Interviewer: The target is the phosphohistidine phosphatase SixA from Amphritea, possibly just one domain of it: MKLVLLRHGEAGFDAISDEQRSLTANGRLRLEQMLEQHCGLLDDVERAVHSPYLRTCQTAELVNQYRETELQALSLLTPESSAAAVIEWLALQPDQALLLVTHQPLIGNLVSLLCEGDLSRPEPMLPGAMAVIELEFLAAGLGRLQMQVR

The starting design is a 67-residue minibinder: QYNLAKVRKLYRRTRRRWLRWKDSPSERLRRRAKYLKKALEMMEDFFRERGVDVAEVIAEDGDDDDD

Predicted starting complex, target first:
């Protein structure tokens, strides 16, 4: 499997709840610039699975302006969700390439658990950063981090 | 769907890394080895479901280069 992990863009704090924080204008601009340069990394992705939070929905919708994917919300991709649980879910998916749109700390824990088998050094990922991981078999510690772009 | 030939090679490579690190003086490498052991067990289940003998996978002398 090719796994693409995208952290939502920069989001504002003028919201009723954390779940309703929206992307900032700068966050949208930075995502557009990254996607203009790197959307080719998504050429073989047919499905984008994202957290139900507004900022991750908006990020996934913005991705779809550059590469059309089937969008799916998944509550397992919220910020405090277990990286191990996400890996178990991933192992059941038929996709050969899949995009996940999610948050810190989950995204950093996913990269480190998949690639290093270690949660003590979560991978740093800025808003709008995208990581590409190759997995010959879906298990913690077997991932190879190919690149991280922003 | 996994390719069986690729998973057999991956298993042997993963097993060599596990053997190398399971008794390392580094706590970090020992923790990584624990995850590799779980991955080996998952691949062993994958082989069992397909009637593949793990002892035969281990005994295969392939051109399995390290990364």
């Amino acid at each position: 499997m090719k796994l693409v992990l995208l952290r939502h863009g920069e989001a504002g704090f003028d919201a009723i709840s954390d779940e309703q924080r929206s992307l900032t204008a700068n966050g949208r601009l930075r995502l557009e610039q990254m996607l203009e340069q790197h959307c080719g990394l998504l050429d073989d992705v047919e499905r984008a699975v994202h957290s139900p939070y507004l900022r991750t929905c908006q990020t996934a919708e913005l991705v779809n302006q550059y590469r059309e994917t089937e969008l799916q919300a998944l509550s397992l991709l919220t910020p405090e969700s277990s990286a191990a649980a996400v890996i178990e879910w991933l192992a059941l998916q038929p996709d050969q390439a899949l995009l996940l749109v999610t948050h810190q700390p989950l995204i950093g824990n996913l990269v480190s658990l998949l690639c290093e088998g270690d949660l003590s050094r979560p991978e740093p990922m800025l808003p709008g950063a995208m990581a590409v991981i190759e997995l010959e078999f879906l298990a913690a510690g077997l991932g190879r981090l190919q690149m991280q772009v922003r | 769907q996994y390719n069986l030939a690729k998973v057999r090679k991956l298993y042997r490579r993963t097993r060599r890394r596990w053997l190398r690190w399971k008794d390392s003086p580094s706590e970090r490498l020992r923790r990584r080895a624990k995850y590799l052991k779980k991955a080996l067990e998952m691949m062993e289940d994958f082989f069992r479901e397909r009637g593949v003998d793990v002892a035969e996978v281990i005994a295969e002398d392939g051109d399995d280069d390290d990364d």

How does it sit?

Designer: Two helices and the N-terminal loop lie against the target's loop from Glu136 to Leu142. The binder's Tyr2, Val7, Leu10, Met42, Met43 and Phe46 gather around target Phe137. Its Arg13, Arg28 and Arg32 form salt bridges with the target's Glu136, Glu116 and Asp118 between them. Every structure and outcome here is computed, and nothing is measured.

Interviewer: What happens with Met42 to Pro, in the binder's second helix?

Designer: It is predicted to be very harmful. Methionine rests against target Phe137 and Ala139, whereas the variant has no reliable placement. Proline lacks a backbone amide hydrogen, so it probably disrupts the helix.

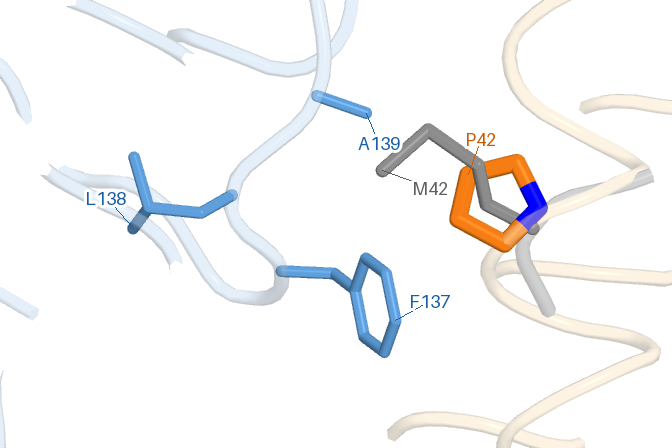
Met42 to Pro near target Phe137, Leu138 and Ala139, with the old side chain gray, the new one orange and target residues blue. Dashes in these pictures mark polar contacts in a single prediction; a bond that most other predictions lack is treated as absent in the text.

Interviewer: And Arg17 to Leu, in the first helix?

Designer: That comes out behind in the prediction. Arginine only grazes target Gly141, and leucine makes no lasting contact. Two salt bridges also disappear, binder Arg13 to target Glu136 and binder Arg28 to target Asp118, so the cost may be indirect.

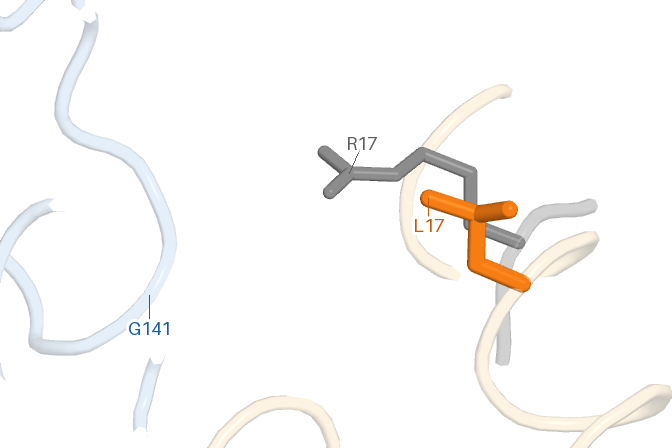
Arg17 to Leu beside target Gly141.

Interviewer: What about Gln1 to Lys, at the binder's N-terminus?

Designer: It is predicted to improve binding. Glutamine has no stable partner, while lysine hydrogen-bonds to the backbone of target Gln93, plausibly tethering this end of the binder. This variant becomes the parent sequence, the basis for further replacements and comparisons.

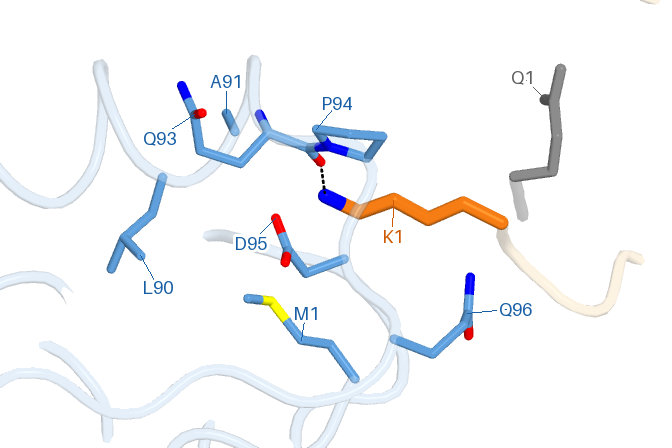
Gln1 to Lys near target Ala91, Gln93 and Pro94.

Interviewer: Next door, how does Tyr2 to Leu fare?

Designer: It falls far behind in the prediction. Tyrosine lies against target Glu136 and Phe137 and hydrogen-bonds to the Leu138 backbone. Leucine keeps only the Phe137 contact, and binder Lys1 loses its bond too. Tyrosine's ring and hydroxyl may together hold this loop in place.

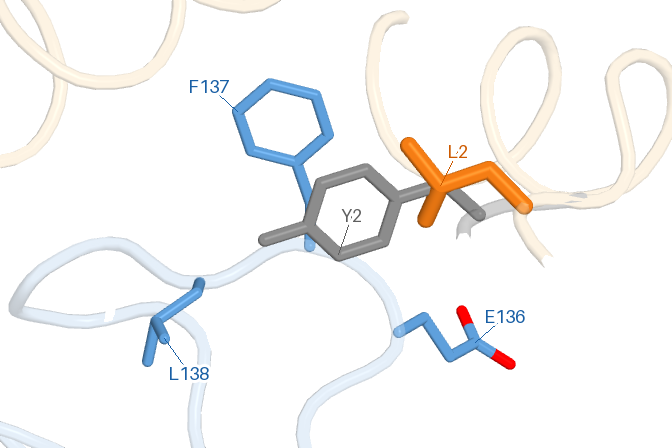
Tyr2 to Leu beside target Glu136, Phe137 and Leu138.

Interviewer: What does Leu10 to Met do in the first helix?

Designer: The replacement is predicted to be harmful. In the parent sequence, leucine touches target Glu136, Phe137 and Leu142, and methionine misses Phe137. Its longer, more flexible chain may fit this spot less well.

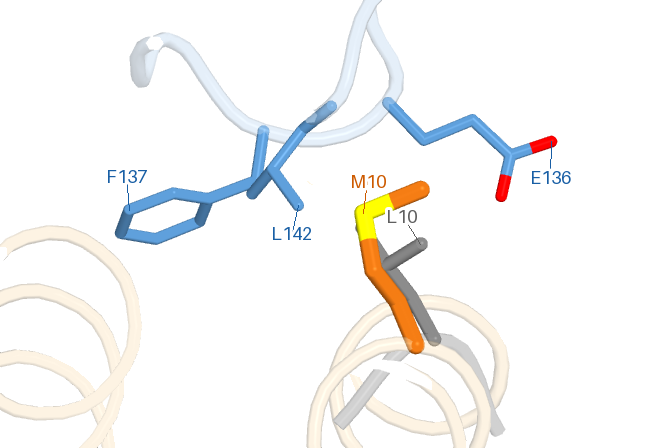
Leu10 to Met among target Glu136, Phe137 and Leu142.

Interviewer: Suppose Lys1 to Asn comes with Tyr2 to Gln.

Designer: The pair is predicted to impair binding severely. Asparagine loses the bond to target Gln93, and glutamine retains only the contact with target Phe137. Both hydrogen bonds from the binder's loop are gone, though I can't divide the cost between the replacements.

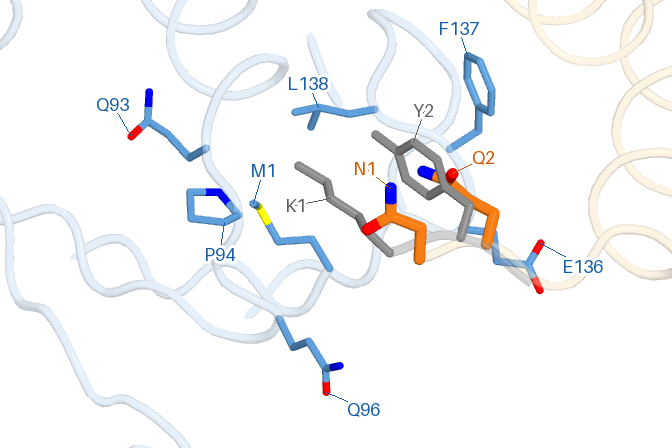
Lys1 to Asn and Tyr2 to Gln near target Gln93, Glu136, Phe137 and Leu138.

Interviewer: How about Leu10 to Ala?

Designer: That is predicted to be harmless, roughly level with the parent sequence, which keeps its leucine. Alanine merely brushes target Glu136, giving up Phe137 and Leu142. So losing Phe137 can't alone explain methionine's result. The position may tolerate a gap better than an awkward fit.

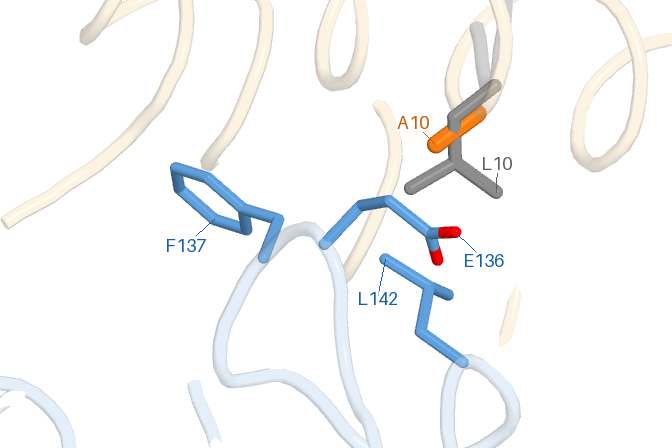
Leu10 to Ala among target Glu136, Phe137 and Leu142.

Interviewer: And Lys6 to Arg with Ala39 to Lys, one in each helix?

Designer: Together they come out far behind in the prediction, with no dependable binding arrangement. Lys6 only skims target Glu136, and arginine preserves its charge. Ala39 sits against target Leu142, where a long, charged chain could be hard to accommodate. I suspect that replacement more, but neither appears alone.

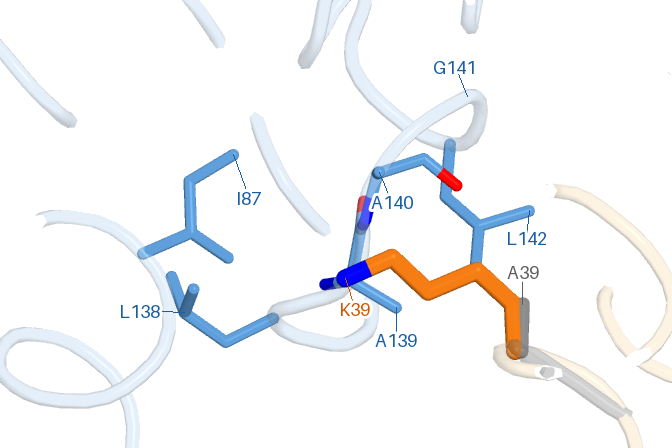
Ala39 to Lys, overlaid on the parent sequence's pose, near target Ala139, Gly141 and Leu142.

Interviewer: What comes of Tyr2 to Phe plus Leu10 to Lys?

Designer: This variant is predicted to be very harmful, and its position on the target is uncertain. Phenylalanine lacks the hydroxyl that probably bonds to the target's Leu138 backbone. Lysine brings charge beside the target's nonpolar Phe137 and Leu142, even though Glu136 is near. Either could be responsible.

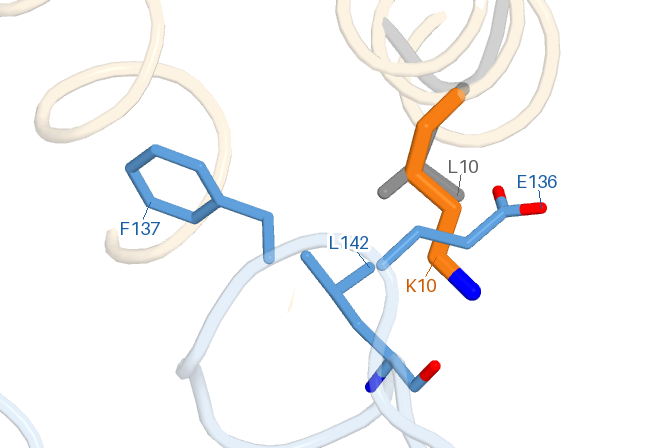
Leu10 to Lys, overlaid on the parent sequence's pose, near target Glu136, Phe137 and Leu142.

Interviewer: In the second helix, what about Tyr35 to Thr with Phe46 to Trp?

Designer: The combination comes out ahead in the prediction. Threonine gives up tyrosine's contact with target Leu113, stays against Gly117 and Ala140, and adds a hydrogen bond to the Gly117 backbone. Tryptophan meets target Phe137 as phenylalanine does, with a broader ring. Binder Lys1 also gains a bond to the target's Ala91 backbone. Neither replacement can take sole credit, and both enter the parent sequence.

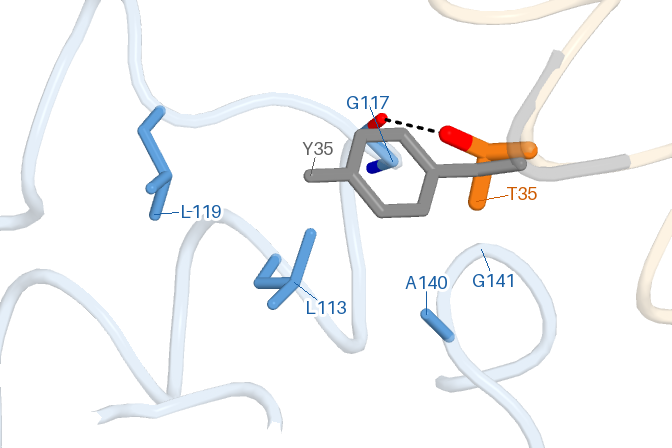
Tyr35 to Thr near target Leu113, Gly117 and Ala140.

Interviewer: What follows from Arg32 to His in that helix?

Designer: It is predicted to impair binding. Arginine touches target Glu116 and Asp118, forming both a salt bridge and a backbone hydrogen bond with Glu116. Histidine, shorter and mostly neutral, keeps that hydrogen bond and the Glu116 packing but loses the bridge and the Asp118 contact.

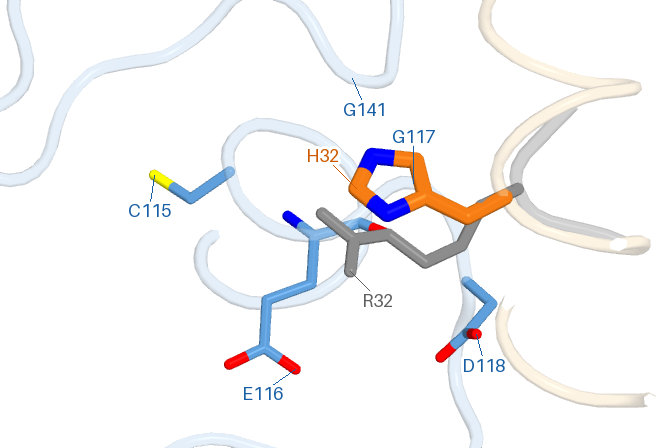
Arg32 to His beside target Glu116, Gly117 and Asp118.

Interviewer: And Arg32 to Val?

Designer: Valine is predicted to be helpful, and it joins the parent sequence. It touches only target Asp118, but other binder residues gain: Arg31 forms a salt bridge with Asp118, Arg28 settles against that same residue, and Arg17 hydrogen-bonds to the target's Gly141 backbone. Position 32's own salt bridge therefore looks dispensable. A compact side chain may let its neighbours engage in a way histidine doesn't.

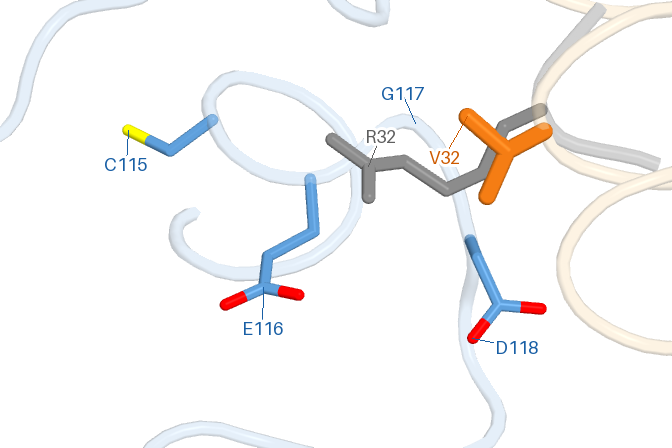
Arg32 to Val beside target Glu116, Gly117 and Asp118.

Interviewer: How do Leu10 to Tyr and Met43 to Phe do together?

Designer: They land far behind in the prediction, without a convincing pose. In the current parent sequence, Leu10 touches target Glu136 and Leu142, and Met43 lies against target Phe137 and Leu142. Two rigid rings may overcrowd this region, although their separate effects are unknown.

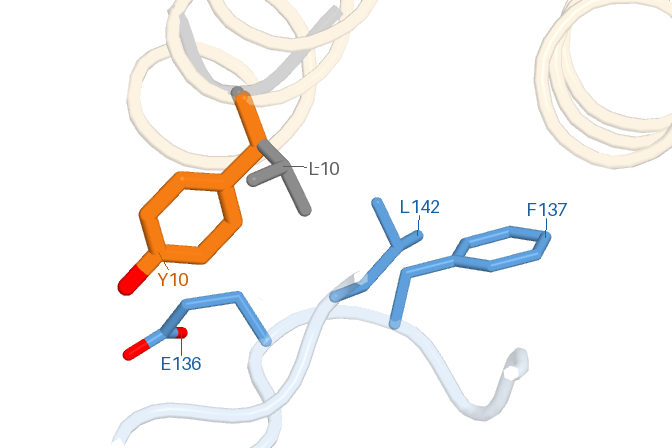
Leu10 to Tyr, overlaid on the parent sequence's pose, near target Glu136, Phe137 and Leu142.

Interviewer: What about Thr35 to Ile?

Designer: That is predicted to impair binding sharply. Isoleucine keeps the contact with target Ala140 but loses both the packing and the hydrogen bond at Gly117. The binder shifts, breaking its Lys1 bond to target Ala91 and its Arg31 bridge to target Asp118. Since the larger tyrosine fits here earlier, bulk alone is an unlikely cause; a branched, wholly nonpolar chain may suit this exposed backbone poorly.

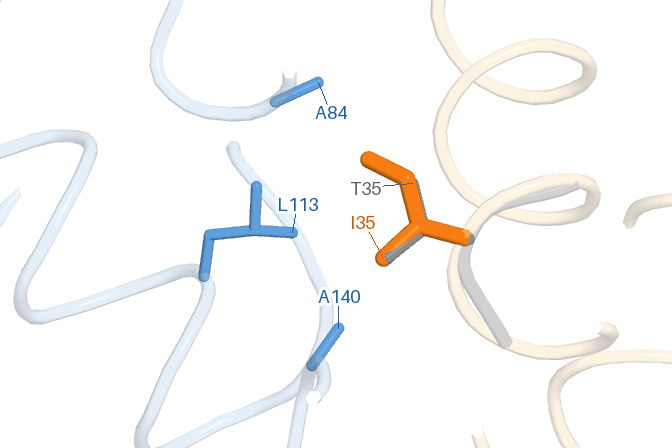
Thr35 to Ile near target Ala84, Leu113 and Ala140, with the parent binder overlaid on the variant's pose.

Interviewer: And Arg28 to Glu, also in the second helix?

Designer: The reversal is predicted to be very harmful. Arginine now bridges to target Glu116 and rests on Asp118, despite the like charge of target Arg121 nearby. With glutamate, the binder adopts a different pose, in which this residue hydrogen-bonds to target Ser82. Repulsion from the two acidic residues is a likely reason.

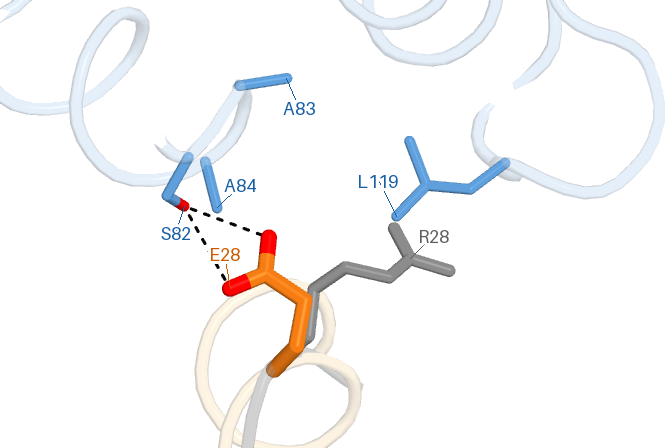
Arg28 to Glu near target Ser82, Ala83 and Leu119, with the parent binder overlaid on the variant's pose.

Interviewer: What happens when Tyr2 to Phe accompanies Met43 to Arg?

Designer: The prediction puts it far behind, with no trustworthy placement. Phenylalanine again removes the hydroxyl near the target's Leu138 backbone, while arginine puts charge where methionine covers target Phe137 and Leu142. Both are plausible costs, and this variant can't separate them.

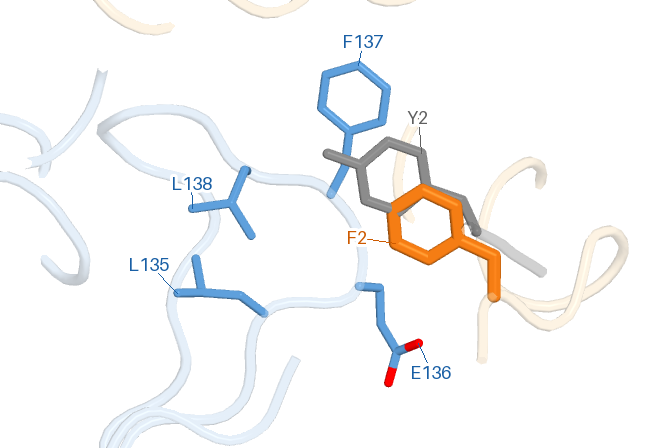
Tyr2 to Phe, overlaid on the parent sequence's pose, near target Glu136, Phe137 and Leu138.

Interviewer: Which design is best overall?

Designer: The one carrying Gln1 to Lys, Arg32 to Val, Tyr35 to Thr and Phe46 to Trp. It comes out far ahead of the start in the prediction, with a confidently modelled interface.

Its sequence is: KYNLAKVRKLYRRTRRRWLRWKDSPSERLRRVAKTLKKALEMMEDWFRERGVDVAEVIAEDGDDDDD

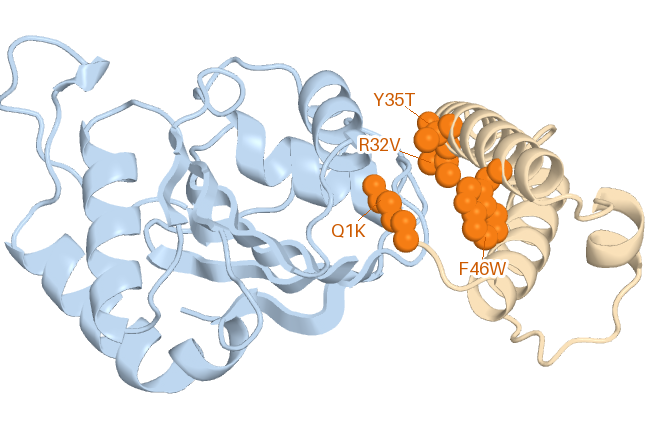
The final complex, with the target pale blue, the binder pale orange and side chains that differ from the start as orange spheres.

Interviewer: So what does this target want from a binder?

Designer: The predictions favor nonpolar cover over target Phe137 and Leu142, supplied by binder Val7, Ala39, Met42, Met43 and Trp46, with leucine or alanine at position 10. Around that, they favor hydrogen bonds to the target's backbone: Lys1 to Ala91 and Gln93, Tyr2 to Leu138, Arg17 to Gly141, and Thr35 to Gly117. Facing target Glu116 and Asp118, they favor arginines at binder positions 28 and 31 beside a compact valine at 32.

They disfavor replacing binder Tyr2, and placing methionine at 10, leucine at 17, glutamate at 28, histidine at 32, isoleucine at 35 or proline at 42. Charged or bulky side chains at 10, 39 and 43 also look risky, though that evidence comes from paired replacements.